A tryptophan on one of the helices of a bacterial phage integrase was the most distinctive residue of the site studied here. It offered a broad aromatic face in otherwise mixed surroundings, with charged helical side chains nearby and a loop that ran from acidic residues into small nonpolar ones. The binder was a nanobody, numbered sequentially along its chain and not by an antibody convention.

Target sequence: MKQYHDKLKAELWKRDRIKEIPKTWKEAVIRWFDEMQHKRSLIDDQWHVKWLNKYFSHLYLTEISKDLIDEIAKKREDEDVAPASVNCLLAFIRSVLRKAANKWARMM

Starting nanobody sequence: QVQLQESGGGLVQAGGSLRLSCAASGNRRYFARLGWYRQAPGKEREFVAAIDRDGDTMYADSVKGRFTISRDNAKNTVYLQMNSLKPEDTAVYYCASGGSRYWGQGTQVTVSS

All structures and effects described here were computed from models of the interface, not measured. Each mutant was built on, and compared with, the best design up to that point, called the reference.

In the starting model, the target's W47 was surrounded by the binder's R33 in CDR1 and A50, D52, D56 and M58 in CDR2. Binder R33 also formed a salt bridge with target D44, while R29, Y30 and R53 met the target loop from E79 to A82. Mutations always refer to the binder.

## Methionine at position 30

Introducing Y30->M into CDR1 left the predicted affinity about the same. Methionine lay against the target's A82 as tyrosine had, which suggested that this small nonpolar contact did not require an aromatic ring. The backbone hydrogen bond between binder R29 and A82 was lost without evident cost. The starting design remained the reference.

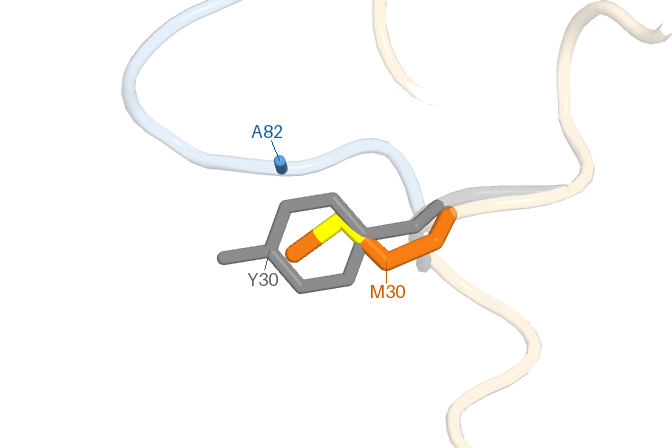
Y30->M beside target A82, with the old side chain in gray, the new one in orange and target residues in blue. In every panel, a dashed line is a polar contact in that particular model; the text counts only contacts that most of the models share.

## Proline at position 30

With Y30->P, predicted binding fell below that of the reference. No reliable bound arrangement emerged, so the fate of the contact with target A82 could not be read. Proline restricts the backbone and lacks an amide hydrogen, and it may have distorted CDR1 in a way that the flexible methionine had not. It was not retained.

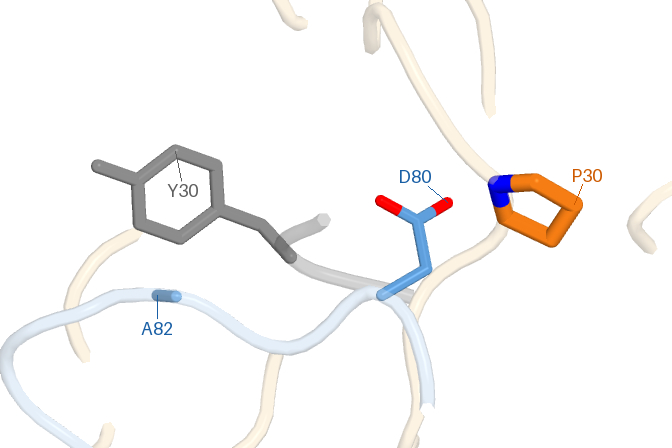
Y30->P near target D80 and A82, with the mutant laid onto the reference pose.

## Position 33 and the end of CDR2

The combination of R33->S, D56->H, T57->I and M58->W impaired binding in the prediction and was discarded. The complex could not be modelled with confidence. Serine removed the charge that had paired with target D44, and a rigid tryptophan replaced the methionine that had fitted among target I43, Q46, W47 and K50. Either could have mattered, but neither was separable from the changes at binder positions 56 and 57.

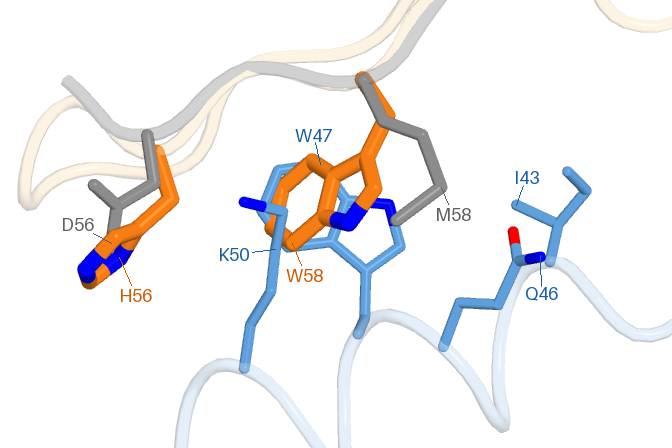
M58->W and D56->H near target I43, Q46, W47 and K50, with the mutant laid onto the reference pose.

## Positions 28, 50, 53 and 56

Against a mutant carrying R28->N, A50->I, R53->S and D56->I, the reference was predicted to remain the better binder. The mutant's placement on the target was uncertain. Binder R53 had formed a salt bridge with target D80 and hydrogen bonds to the backbone of E79 and D80, which a short serine was unlikely to reach. R28 had only grazed D80, and both isoleucines introduced branched bulk beside target W47. The loss could not be assigned to any single mutation.

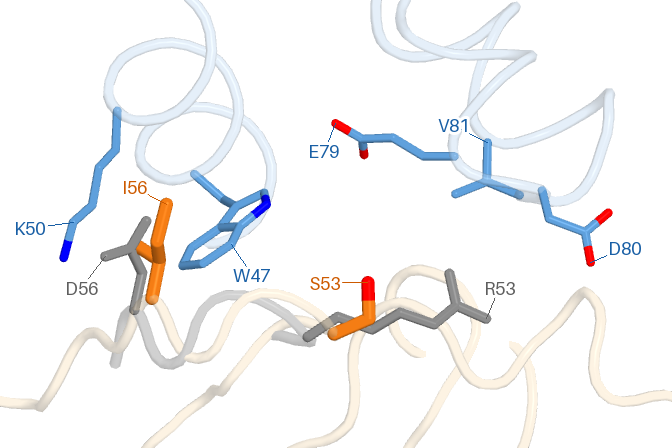
D56->I and R53->S with target W47, K50, E79, D80 and V81.

## Charges in CDR3

When S100->R and R101->E were put into the binder, predicted affinity rose. Neither original residue had made a lasting contact. The new R100 formed a salt bridge with target D44, whereas E101 only brushed A82 and A84. The long, positive side chain at position 100 was therefore the likelier source of the gain, although this pair did not isolate it. The mutant became the reference.

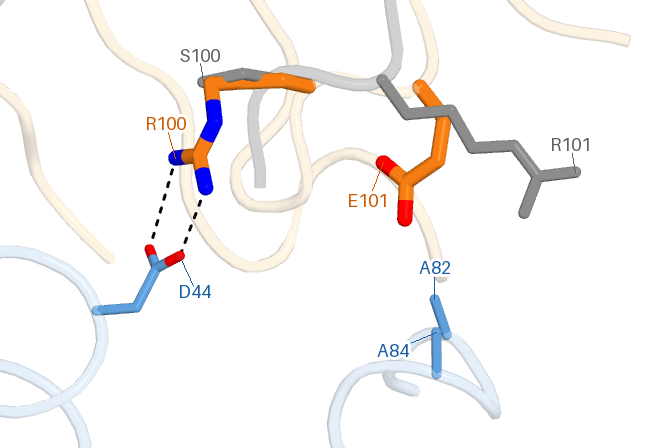
R101->E and S100->R with target D44, A82 and A84.

## Aromatic rings at positions 50 and 98

Introducing A50->F and G98->W together lowered the predicted affinity sharply, and the pair was set aside. Binder A50 had rested on target W47, and G98 in CDR3 had lain at the edge of D44. The mutant yielded no dependable pose. Two large rings in place of very small residues may have crowded a region that already held the binder's long R33, but the contacts could not confirm this.

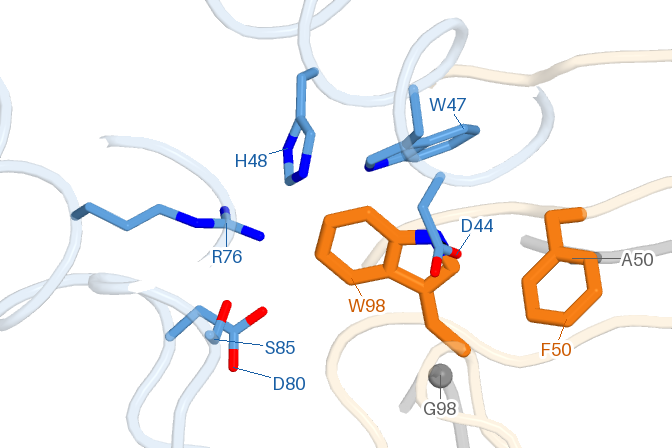
G98->W and A50->F with target D44, W47, H48, R76, D80 and S85.

## Positions 50 and 52

With A50->F and D52->N in CDR2, modelled binding was level with the reference. The phenylalanine kept the contact with target W47 and extended to I43, while asparagine sat against W47 much as aspartate had. A ring could thus be accommodated at position 50, although the added contact brought no net benefit in this setting. The reference was unchanged.

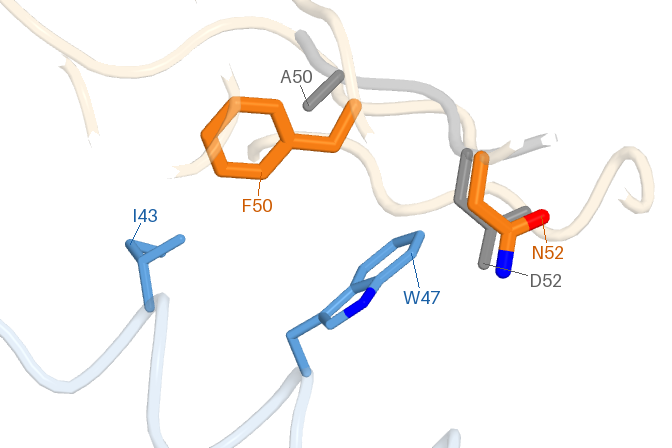
A50->F and D52->N against target I43 and W47.

## Changes across the three CDRs

The set F31->L, R33->E, D52->N and G98->W improved predicted binding. Reversing the charge at binder position 33 exchanged the salt bridge with target D44 for one with R76 and added hydrogen bonds to W47 and S85. W98 filled space that glycine had left open, lying against target I43, D44 and W47. N52 stayed on W47, and position 31 had no persistent contact before or after.

Elsewhere, binder R28 paired with target D80, framework E44 paired with target R40, and T57 gained a backbone hydrogen bond with target K50. Plausibly, with R100 already serving D44, position 33 was free to take a shorter, acidic residue that left room for the tryptophan. No mutation could be credited alone, and all four entered the new reference.

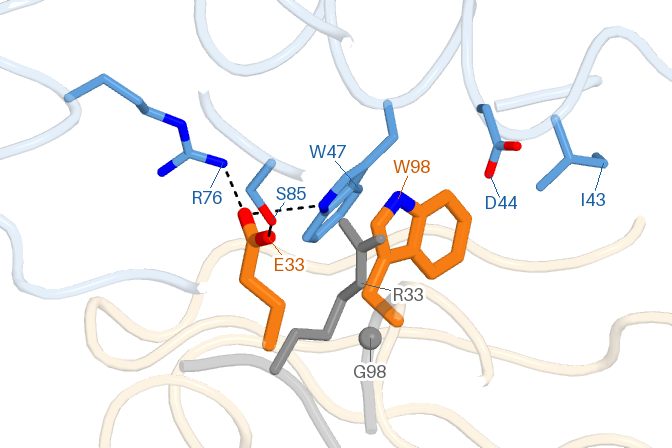
R33->E and G98->W with target I43, D44, W47, R76 and S85.

## Asparagine at position 100

With R100->N in place, the mutant was predicted to bind far more weakly than the reference. The shorter, neutral side chain lost the salt bridge with target D44 and found no other partner. Binder E33 also lost its hydrogen bond to target S85. This single mutation supported the inference that charge and reach toward D44 were important, and arginine was kept.

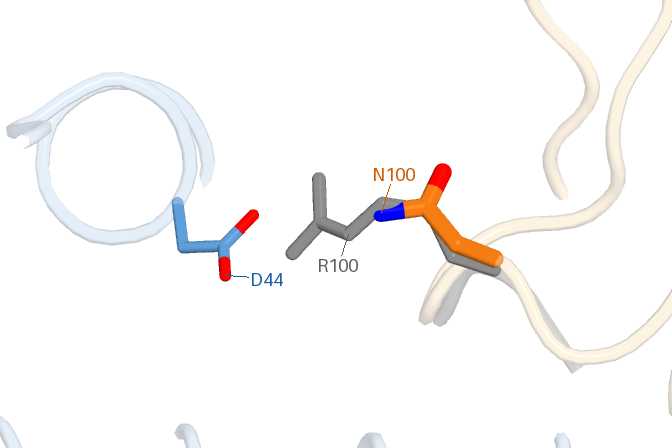
R100->N beside target D44.

## Proline at position 28

When R28->P was placed in CDR1, predicted affinity fell. Arginine had lain against target D80 and formed a salt bridge with it, whereas proline made only glancing contact. The loss of charge pairing was a sufficient explanation, though a stiffer backbone may have contributed. R28 stayed in the reference.

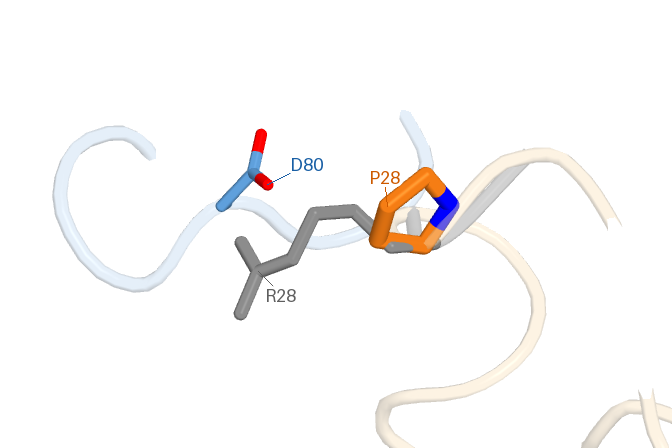
R28->P beside target D80.

## Serine at position 53

Introducing R53->S on its own reduced the predicted affinity. In this reference, the CDR2 arginine donated hydrogen bonds to the backbone of target E79 and D80. Serine, apparently too short, made no sustained contact, and the bond between binder E33 and target S85 also disappeared. The result made R53->S a plausible contributor to the earlier loss in combination, and it was again discarded.

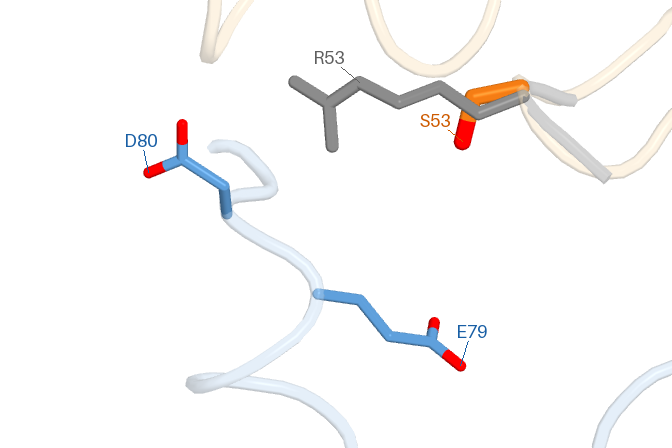
R53->S near target E79 and D80.

## Positions 32 and 58

With A32->I and M58->R, predicted binding dropped far below the reference, which was retained. The models gave no trustworthy complex. Binder A32 had sat against target V81, where isoleucine may have been too large. M58 had covered target I43, Q46 and W47, and arginine would have brought a positive charge onto that largely nonpolar patch, close to K50. The two explanations could not be distinguished.

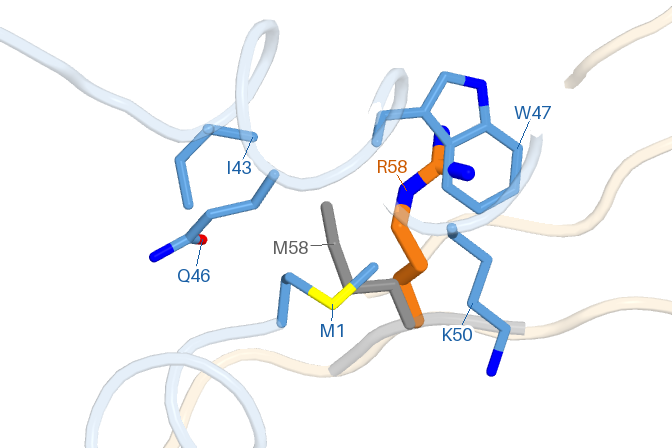
M58->R with target M1, I43, Q46, W47 and K50, with the mutant laid onto the reference pose.

## Leucine at position 56

The mutation D56->L in CDR2 strengthened binding in the prediction. Aspartate had only skimmed target W47, K50 and K54, without forming a salt bridge to either lysine. Leucine settled against W47, K50 and W51, and binder M58 regained contact with K50. Two indole rings and the aliphatic stem of a lysine probably suited a hydrocarbon side chain better than a carboxylate. The mutant became the reference despite losing the links from binder E33 to target S85 and from binder E44 to target R40.

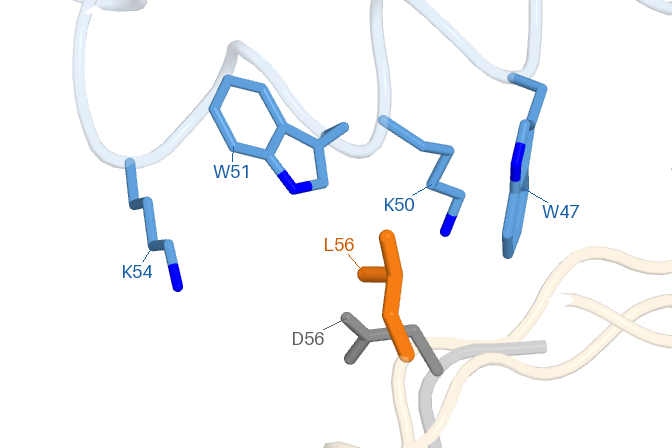
D56->L with target W47, K50, W51 and K54.

## Leucines at positions 30 and 101

Once Y30->L and E101->L were made, the reference was expected to be the stronger binder. L30 scarcely reached target A82, on which tyrosine had rested, and L101 lost the faint contact that glutamate had made with the same residue. The return of the salt bridge between binder E44 and target R40 did not compensate. Since methionine had been tolerated at position 30, reach may have mattered more than aromaticity, although the effect of position 101 was not separated. Neither leucine was kept.

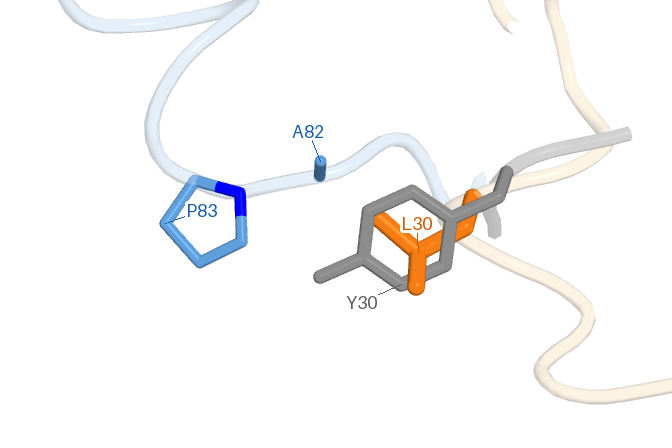
Y30->L near target A82 and P83.

## Phenylalanine at position 50

When A50->F alone was put into the reference, predicted affinity increased, and the mutation was adopted. As before, the ring touched target I43 as well as W47. This time binder W98 also extended to target H48 and A84, and E33 recovered its hydrogen bond to S85 while giving up its packing against W47.

F50 and W98 were the same pair that had earlier caused a large predicted loss. The binder had since acquired L31, E33, N52 and L56, and the removal of the long R33 was a plausible, though unisolated, reason that both rings now fitted. The value of phenylalanine evidently depended on its neighbours.

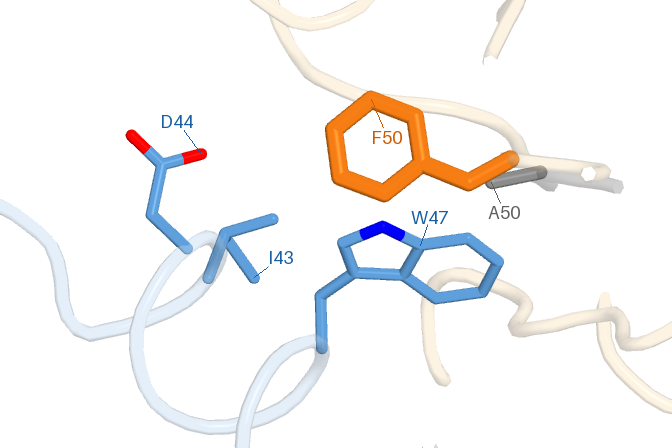
A50->F with target I43, D44 and W47.

## Positions 28, 29, 50 and 100

Introducing R28->I, R29->I, F50->H and R100->D greatly lowered the predicted affinity, and none was carried forward. No convincing pose was obtained. The isoleucines removed the arginines that had paired with target D80, histidine offered a more polar ring to I43 and W47, and aspartate would have faced the like charge of D44. The loss agreed with the earlier single mutations at positions 28 and 100 but could not be apportioned.

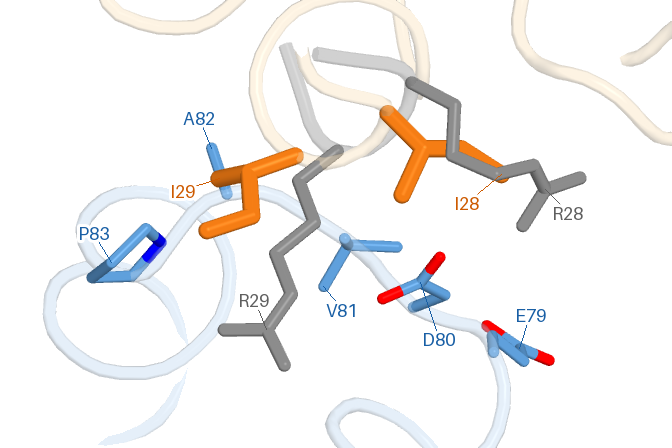
R29->I and R28->I near target E79, D80, V81, A82 and P83, with the mutant laid onto the reference pose.

## Histidine at position 100

With R100->H, modelled binding was far below the reference. Histidine, shorter than arginine and mostly uncharged at neutral pH, lost the salt bridge to target D44. The disturbance spread: binder Y30 left target P83, F50 left I43, and E33 lost its hydrogen bond to W47 and came close to the similarly charged E79. As with asparagine, the result suggested that R100 helped to position the wider interface, and it was kept.

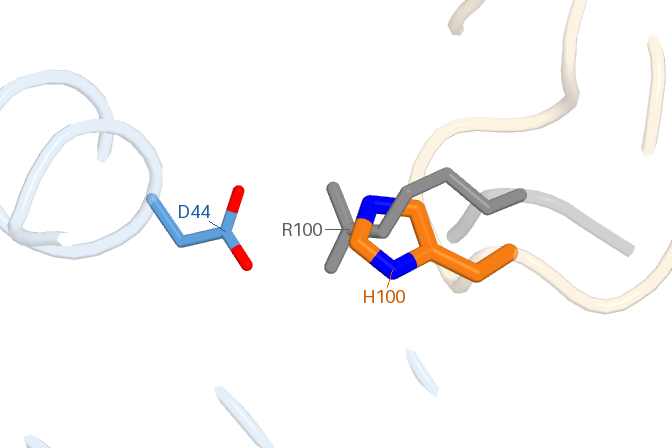
R100->H beside target D44.

## The resulting design

The best design overall carried F31->L, R33->E, A50->F, D52->N, D56->L, G98->W, S100->R and R101->E. It was predicted to bind far better than the starting nanobody, with a confidently modelled interface.

Final nanobody sequence: QVQLQESGGGLVQAGGSLRLSCAASGNRRYLAELGWYRQAPGKEREFVAFINRDGLTMYADSVKGRFTISRDNAKNTVYLQMNSLKPEDTAVYYCASWGREYWGQGTQVTVSS

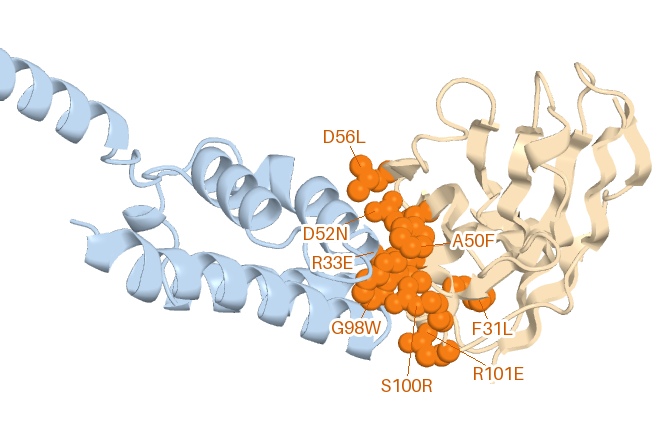
The final complex, with the target in pale blue, the binder in pale orange and the side chains that differ from the start as orange spheres.

The predictions favored a nonpolar enclosure of target W47 and its helical neighbours, formed by the binder's F50, L56, M58 and W98, with framework F47 against target I43. Leucine at 56 and phenylalanine at 50 each helped as single mutations. The two rings at 50 and 98 were favored together only in a background that included E33, which paired with target R76 and hydrogen-bonded to W47 and S85.

Around this core, the predictions favored long, positive side chains facing the target's acidic residues: above all R100 for D44, then R28 for D80 and R53 for the backbone of E79 and D80, with R29 also engaging D80. Position 30 needed enough reach to cover target A82, for which tyrosine or methionine served. The changes to avoid were shorter, neutral residues at 100 or 53 and proline at 28 or 30. Bulk at 32 and tryptophan or arginine at 58 were also suspect, though they were tested only in combination.